# Mutating an antibody Fv against a putative pterin-4-alpha-carbinolamine dehydratase

Target, a putative pterin-4-alpha-carbinolamine dehydratase from Pseudomonadota: MDDTRLKPEELNDALTAREGWALAEDETAITRDFKFADFREAFAFMSECALAAERLDHHPSWNNVYNRVGVSLTTHSSGGVSARDIEMSKIMDAAARRYGI

Starting Fv, with VH and VL each numbered sequentially: VH: QVQLQESGPGLVKPSETLSLTCTVSGYIMNKSFYYGWIRQPPGKGLEWIGSINVKGNSNYNPSLKTRVTISVDTSKNQFSLKLSSVTAADTAVYYCAREFRRRSFFGGSISNRVSIWGQGTMVTVSS VL: QSALTQPPSASGSPGQSVTISCTGTSSDIGDGYAVSWYQQHPGKAPKLMIYEDDKRRSGVPDRFSGSKSGNTASLTVSGLQAEDEADYYCSSLDSNGNVVFGGGTKLTVL

Backbone model:
């Protein structure tokens, strides 16, 4: 799995395809906040994503309060955003679609 | 590494249009940020003029709104300011800026911060 | 005109603490919008010091601190040093998505 930091053009192209995701201010991570109907949905989403993160061996930095899940994806060894972060973002977007998000 | 540089005429005649361009280098303009203009008359405070994102959504200072247009050209990695019908009151240092706007994860707070500023360019309005 | 109110000046002796206030309205700070603080030395562009009410930008000494209560934000500079002599501006968004600045405070180190 390639952990190489995406070049600026590659990152911009990937983010254009990921409507809900944005760069962190220092451009070293991509972030998205998810809002669900209640805690049950937020926890179910996190549980599905946690299993996928374990399979990908790439784990998000994230927070949950009640119905909200804030996510940050980065590849520490690259010092920024790699293809692994983009792959995880796709998985998280797919999991959120179950709840209409 | 990321740099913003203002360019444009330093002298503008009254009633004409002030026009400035900000060139972004070391970075490709993208949807995650706002790009804005802030001015400072000599010896006075900072005044936000307006901001725009790469989708073309803009906000303008209500006191200037009828005279201001901010535009973005992603193909040139630039954004611009036009201020029409200028007077001596428009004499100021003009800064371009990259704004980071964030909704708090917990939904309680919305923030903006400007960590990247141009060096500023003085524009004088004089006959 | 500015929507955020700051005292026009503040002063303190080296080693002392000074607090600069920033009072907003019900449509900006009072509506929960976060405050940023900028330092500006003469002839230079403003420099972000504090964001999201109380977070220091990387590289800013911890003697700079921010807080907010109700519609008033505060910047406290402790252990004053000569280089702290500058103009200080607060800023927030308002409910219309407009950026508002305070009028600025000239901090003098005596």
């Amino acid at each position: 799995m390639d952990d190489t930091r995406l070049k600026p053009e590659e990152l911009n192209d990937a983010l254009t395809a990921r409507e809900g995701w944005a760069l962190a201010e220092d451009e070293t991570a991509i972030t998205r906040d998810f809002k669900f109907a209640d805690f049950r949905e937020a926890f179910a989403f996190m549980s599905e994503c946690a299993l996928a993160a374990e399979r990908l061996d790439h784990h998000p930095s994230w927070n949950n309060v009640y119905n909200r899940v804030g996510v940050s994806l980065t590849t520490h060894s690259s010092g920024g955003v790699s293809a692994r972060d983009i792959e995880m973002s796709k998985i998280m977007d797919a999991a959120a679609r179950r709840y209409g998000i | 590494q990321v740099q913003l540089q203002e360019s444009g005429p330093g002298l503008v005649k009254p009633s004409e249009t002030l026009s400035l361009t900000c060139t972004v280098s070391g970075y490709i303009m993208n949807k995650s940020f706002y790009y804005g203009w802030i001015r400072q008359p000599p010896g006075k405070g900072l005044e936000w003029i307006g901001s725009i994102n790469v989708k073309g959504n803009s906000n303008y200072n209500p006191s200037l709104k009828t005279r201001v247009t901010i535009s973005v050209d992603t193909s040139k990695n630039q954004f611009s300011l036009k201020l029409s019908s200028v007077t001596a009151a428009d004499t100021a240092v003009y800064y371009c800026a990259r704004e980071f706007r964030r909704r708090s994860f917990f939904g309680g707070s919305i923030s903006n911060r400007v960590s990247i500023w141009g060096q500023g360019t003085m524009v004088t309005v004089s006959s | 005109q500015s929507a955020l109110t700051q005292p026009p000046s503040a002063s303190g002796s080296p080693g002392q603490s000074v607090t600069i206030s920033c009072t907003g309205t019900s449509s900006d700070i009072g509506d929960g919008y976060a405050v940023s603080w900028y330092q500006q030395h003469p002839g230079k562009a403003p420099k972000l010091m504090i964001y999201e009410d109380d977070k220091r930008r990387s590289g800013v000494p911890d003697r700079f601190s921010g807080s907010k209560s109700g519609n008033t934000a505060s910047l406290t500079v402790s252990g004053l040093q000569a280089e702290d002599e500058a103009d200080y501006y607060c800023s927030s968004l308002d409910s219309n998505g407009n950026v508002v600045f305070g009028g600025g405070t000239k901090l003098t180190v005596l």

Every structure and binding effect here is predicted by computation, and none is measured in an experiment.

## Step 1

What happens when three side chains shrink through VH F105L, F106V and S115G?

Prediction: The design ranks higher and becomes the current lead. VH Phe105 lies against target Asn63 to Val65 and Arg68 to Gly70, whereas Leu105 makes backbone hydrogen bonds with target Asp33 and Arg68. VH Val106 keeps target Val65 and adds Arg68 and Val69. VH Gly115 gives up serine's hydrogen bond to target Glu25, which gains a salt bridge from VL Arg57. Smaller side chains may let CDR-H3 settle against the target's strands, though no mutation is isolated.

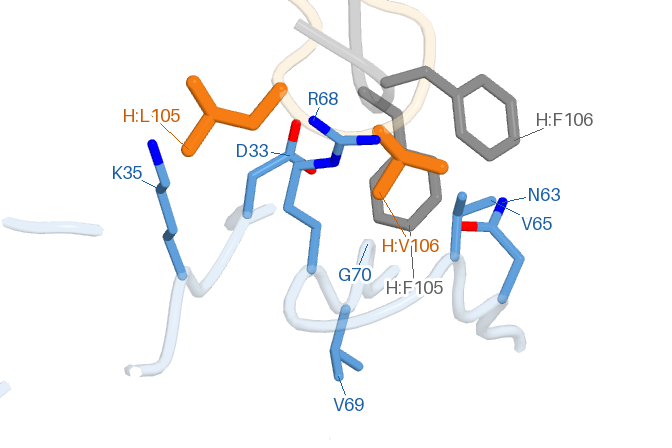
VH F105L and F106V, with old side chains gray and new ones orange, beside target Asp33, Val65 and Arg68 in blue. These views use one predicted model apiece and draw its polar contacts as dashes; only those that persist from model to model count as bonds in the text.

## Step 2

How do VH I28V, V106L and R113N fare?

Prediction: Predicted affinity falls. VH Val28 adds target Pro8 and Asn12 to its contact with Glu9, but VH Leu106 loses target Arg68 and Val69, and VH Leu105 loses its hydrogen bond to target Asp33. VH Asn113 replaces a salt bridge to target Glu25 with a hydrogen bond. Either CDR-H3 mutation could be responsible.

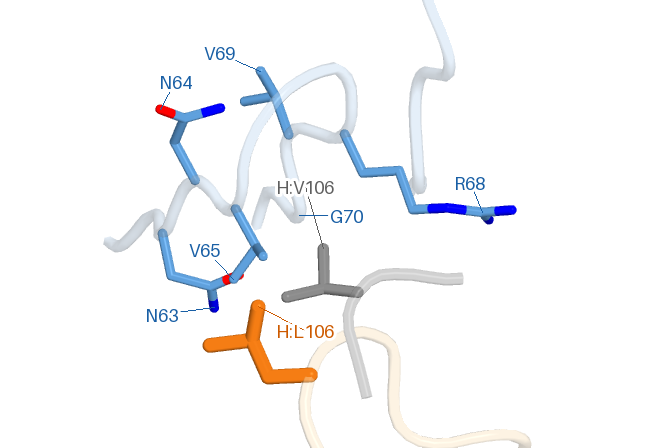
VH V106L near target Val65, Arg68 and Val69.

## Step 3

What about VH Y27N and K31D with VL R57K?

Prediction: This variant ranks lower. VH Lys31 hydrogen-bonds to the backbone of target Leu15, Arg18, Glu19 and Trp21, while Asp31 holds no lasting contact. Lysine can donate hydrogen bonds to carbonyl oxygens, and a carboxylate cannot. That is a likely cost, since VH Asn27 still meets target Glu27, now with a hydrogen bond, and VL Lys57 retains the bridge to target Glu25.

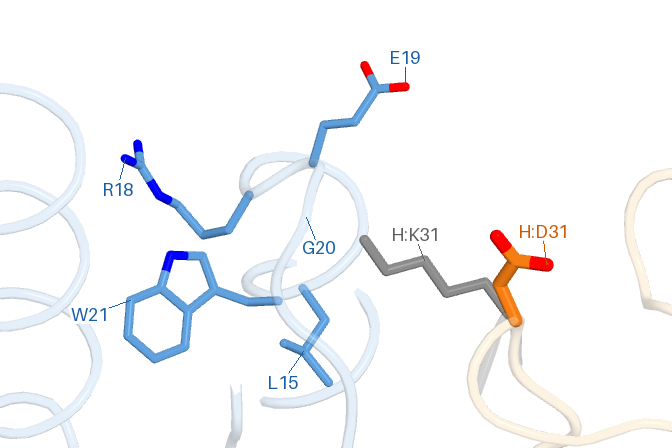
VH K31D beside target Leu15 and Arg18 to Trp21.

## Step 4

What would you expect from VH L105R and V106L?

Prediction: The pair is predicted to weaken binding. VH Arg105 loses leucine's packing and backbone hydrogen bonds with target Asp33 and Arg68. VH Leu106 shifts from target Val65 and Val69 toward Asp33 and Lys35, suggesting that the loop slips out of place.

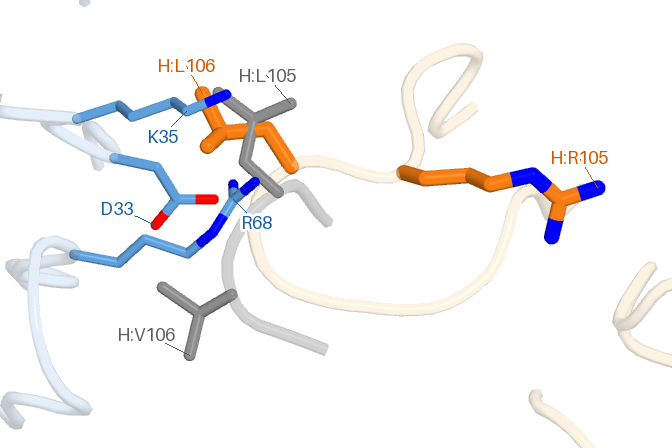
VH L105R and V106L near target Asp33, Lys35 and Arg68, with the old binder overlaid on the new pose.

## Step 5

Does VL R57K matter on its own?

Prediction: The variant is predicted to bind worse. The charge is unchanged, yet this time lysine only grazes target Glu25, where arginine forms a salt bridge. Arginine's longer reach and broader charged group may make that pairing more dependable.

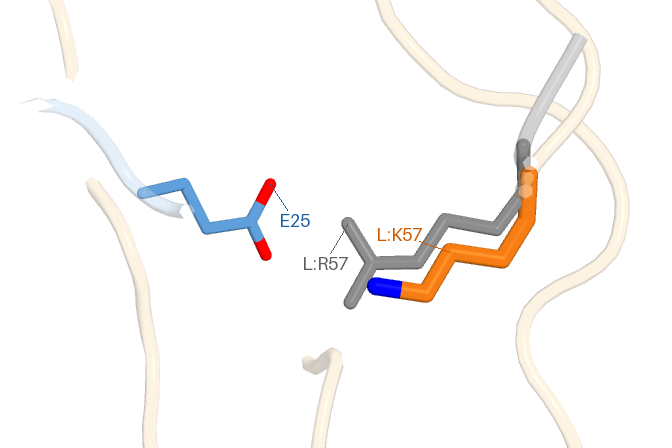
VL R57K opposite target Glu25.

## Step 6

Where do VH F33W and R98H take the design?

Prediction: It ranks far lower and cannot be placed reliably on the target. In the current lead, VH Phe33 rests against target Glu25 and Glu27, while VH Arg98 bonds to the backbone of the first and forms a salt bridge with the second. Extra bulk or lost charge could each disrupt this patch.

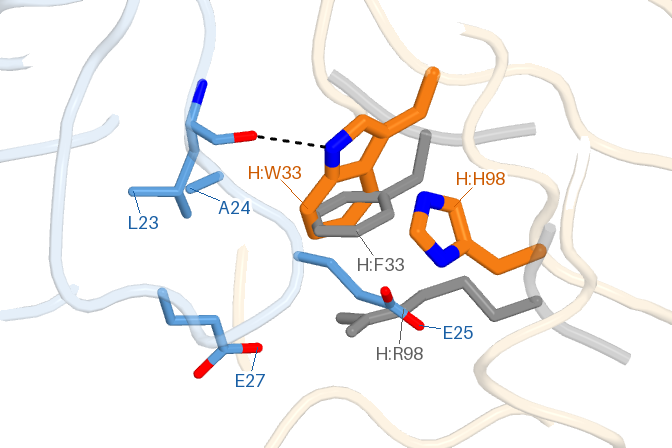
VH F33W and R98H near target Glu25 and Glu27.

## Step 7

What does exchanging rings through VH F100H do?

Prediction: Predicted affinity rises, and this becomes the current lead. Histidine keeps phenylalanine's packing against target Ala24 and Glu25 and adds a hydrogen bond to the backbone of target Leu23, which VH Phe33 now also touches. A polar ring seems to suit this loop's exposed backbone.

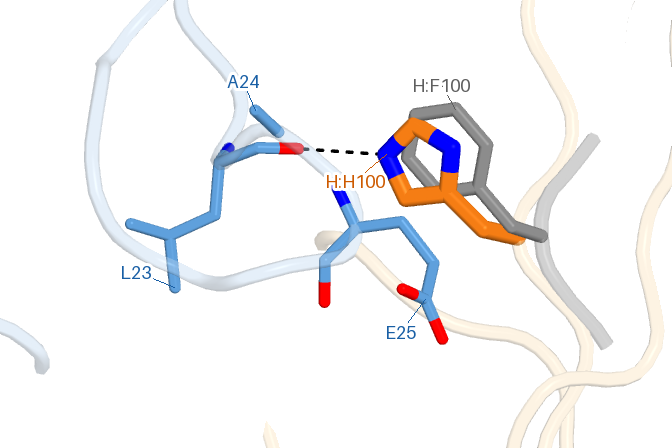
VH F100H beside target Leu23, Ala24 and Glu25.

## Step 8

And if that position changes again, through VH H100K?

Prediction: The design ranks lower, so histidine stays. Lysine preserves the hydrogen bond to target Leu23 and the contact with Glu25, but loses Ala24. With step 7, this suggests that the site favors ring packing and hydrogen bonding together.

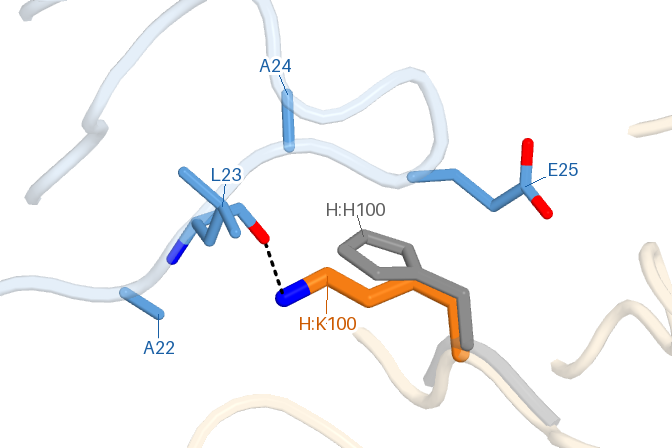
VH H100K along target Ala22 to Glu25.

## Step 9

How does CDR-H1 respond to VH S32P?

Prediction: Predicted affinity falls sharply, and no dependable bound structure emerges. VH Ser32 nestles against target Ala22 and Leu23 and hydrogen-bonds to the latter's backbone. Proline has neither a hydroxyl nor a backbone NH, so it probably breaks that bond and may distort the loop.

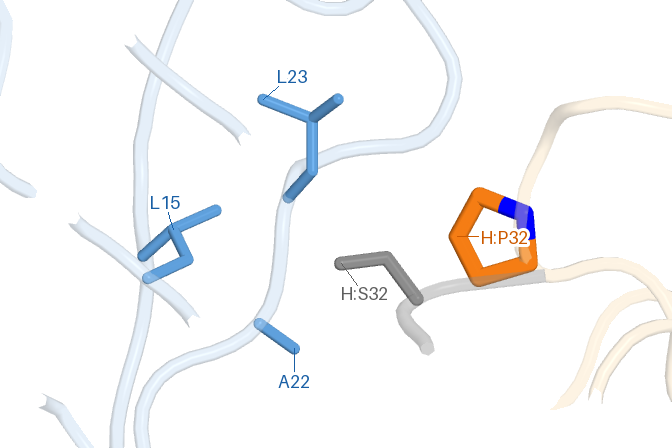
VH S32P near target Leu15, Ala22 and Leu23.

## Step 10

What follows from VH Y27F, R98I and H100Y?

Prediction: This design is predicted to bind far worse, and its placement is uncertain. VH Tyr27 only brushes target Glu27, so the other mutations are likelier causes. Isoleucine cannot reproduce the polar bonds of VH Arg98 to target Glu25 and Glu27, and tyrosine may not fit where VH His100 bonds to target Leu23.

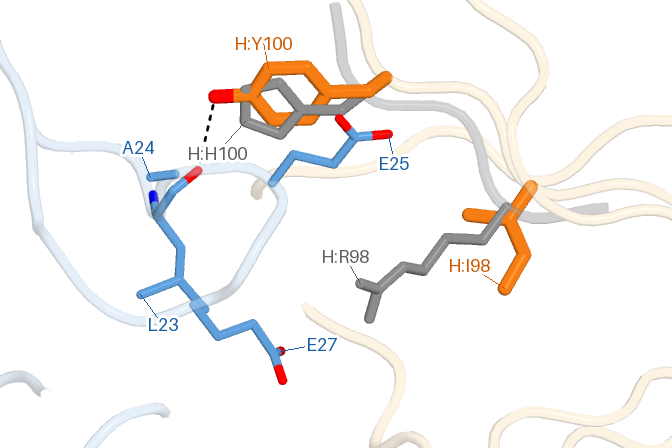
VH R98I and H100Y near target Leu23, Glu25 and Glu27.

## Step 11

How do VH I28V and F33V combine with VL R57N?

Prediction: They rank far lower, with no trustworthy model of the complex. In the current lead, VH Ile28 touches target Glu9, VH Phe33 covers target Leu23 and Glu25, and VL Arg57 pairs with that same glutamate. Removing both ring and charge may leave this target loop poorly held.

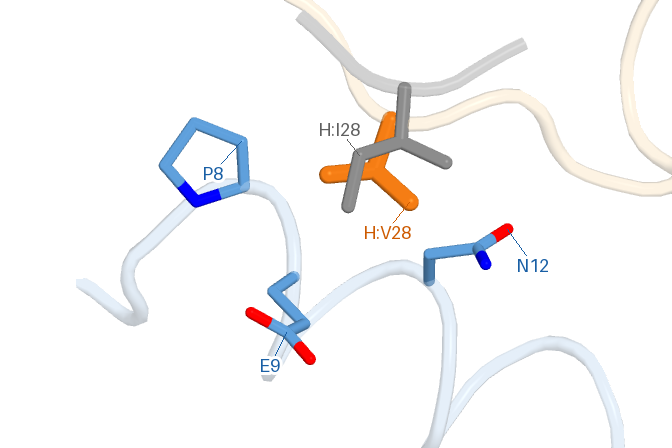
VH I28V beside target Pro8, Glu9 and Asn12.

## Step 12

What is the effect of VH K55R and G107Y?

Prediction: They are predicted to strengthen binding, and both enter the current lead. VH Arg55 forms a salt bridge with target Glu19, which lysine scarcely reaches. VH Tyr107 skims target Asn63, where glycine has no stable contact. The bridge is the more plausible contributor, but neither mutation is tested alone.

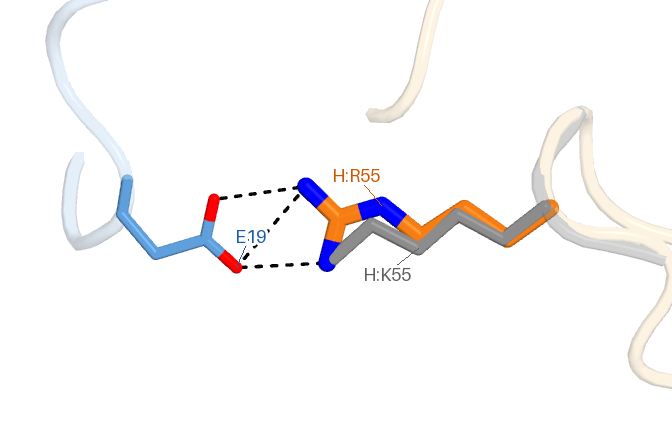
VH K55R opposite target Glu19.

## Step 13

What if VH R113H and G115R move an arginine along CDR-H3?

Prediction: Predicted affinity falls steeply. VH His113 still lies against target Glu25, and VH Arg115 forms a salt bridge to it that glycine cannot. However, VL Arg57 loses its own bridge, and VH His100 loses target Ala24. The new arginine may crowd an already occupied site.

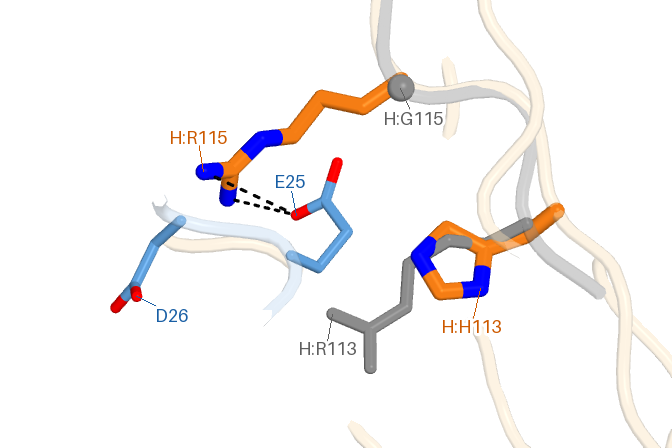
VH R113H and G115R near target Glu25 and Asp26.

## Step 14

Where would you rank VH L105I, Y107N and R113F?

Prediction: The trio ranks far lower. VH Ile105 touches target Asp33 but lacks leucine's backbone hydrogen bonds, perhaps because branching near the backbone shifts the loop. VH Asn107 has no lasting contact, and VH Phe113 still meets target Glu25. VH His100 loses its bond to target Leu23, and VH Val106 loses target Val69. A new bridge from VH Arg98 to target Glu25 apparently cannot compensate.

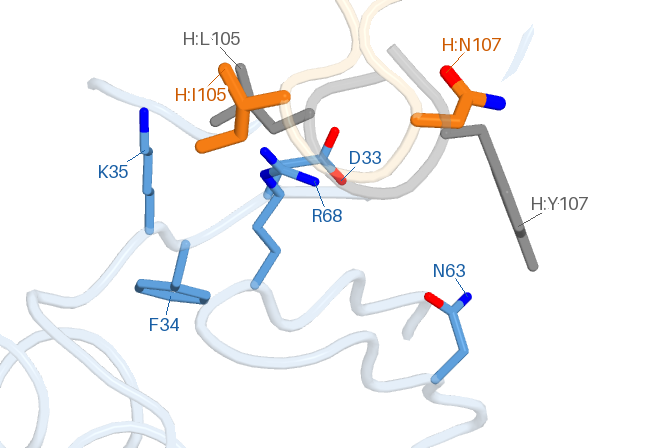
VH L105I and Y107N near target Asp33, Asn63 and Arg68.

## Step 15

What does the hydrophobic mutation VH N30I bring?

Prediction: Predicted affinity is about unchanged, and the current lead stays. Isoleucine packs against target Asn12 and Leu23, which asparagine only grazes, and VH Tyr27 and Val106 gain contacts. Losses may offset this: VH Lys31 no longer bonds to target Arg18, and VH His100 leaves target Ala24.

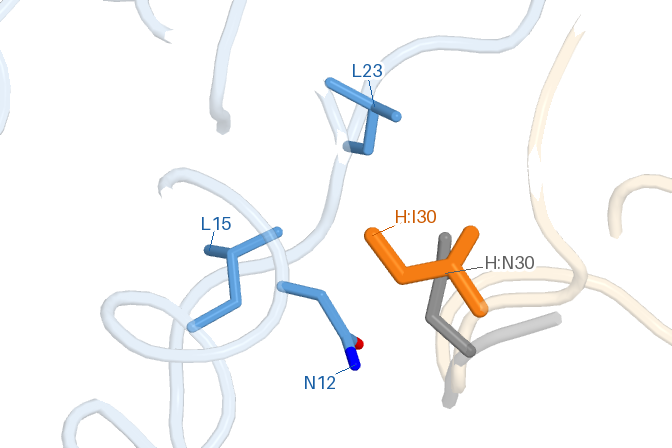
VH N30I beside target Asn12, Leu15 and Leu23.

## Step 16

How about VH R102K with VL D31G?

Prediction: The design ranks about level and is not adopted. VH Lys102 loses arginine's salt bridge to target Asp33, while VL position 31 has no steady contact in either form. The contacts do not explain why losing this bridge costs so little.

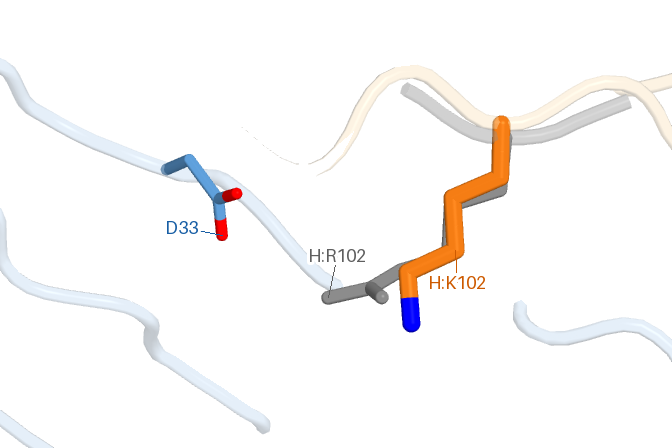
VH R102K opposite target Asp33.

## Step 17

What does VL R57N do alone?

Prediction: It is predicted to weaken binding. The short, neutral asparagine loses the salt bridge to target Glu25. VH Arg98 picks up a bridge to that glutamate, but it appears to be an incomplete substitute.

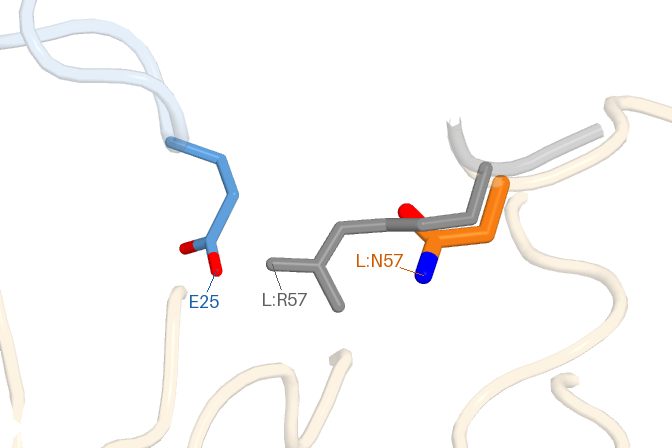
VL R57N opposite target Glu25.

## The resulting design

The best design is that of step 12, carrying VH K55R, F100H, F105L, F106V, G107Y and S115G. It ranks far higher than the start, and its interface is predicted with confidence.

Its sequence: VH: QVQLQESGPGLVKPSETLSLTCTVSGYIMNKSFYYGWIRQPPGKGLEWIGSINVRGNSNYNPSLKTRVTISVDTSKNQFSLKLSSVTAADTAVYYCAREHRRRSLVYGSISNRVGIWGQGTMVTVSS VL: QSALTQPPSASGSPGQSVTISCTGTSSDIGDGYAVSWYQQHPGKAPKLMIYEDDKRRSGVPDRFSGSKSGNTASLTVSGLQAEDEADYYCSSLDSNGNVVFGGGTKLTVL

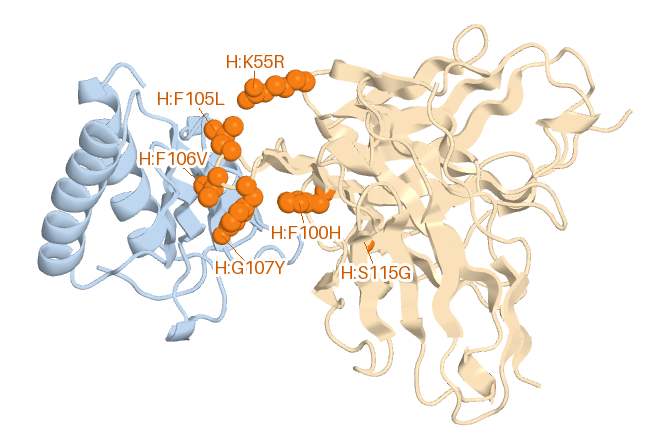
The whole complex, with the target pale blue, the binder pale orange and side chains that differ from the start as orange spheres.

## What does this target want?

The predictions favor a binder that hydrogen-bonds to the target's exposed backbone between Leu15 and Glu25. That calls for a positively charged donor at VH Lys31, a small polar residue at VH Ser32 and a polar ring at VH His100, with VH Phe33 packing alongside.

They also favor arginines facing the target's glutamates: VL Arg57 at Glu25, VH Arg98 at Glu27 and probably VH Arg55 at Glu19. Against the target strands around Asp33 and Arg68, they prefer the modest aliphatic side chains of VH Leu105 and Val106, which appear to leave room for backbone bonds.

They disfavor proline at VH 32, lysine at VH 100, and lysine or asparagine at VL 57. On the less direct evidence of combined mutations, they also argue against an acid at VH 31, replacing VH Phe33 or Arg98, arginine or isoleucine at VH 105, and crowding target Glu25 with an arginine at VH 115.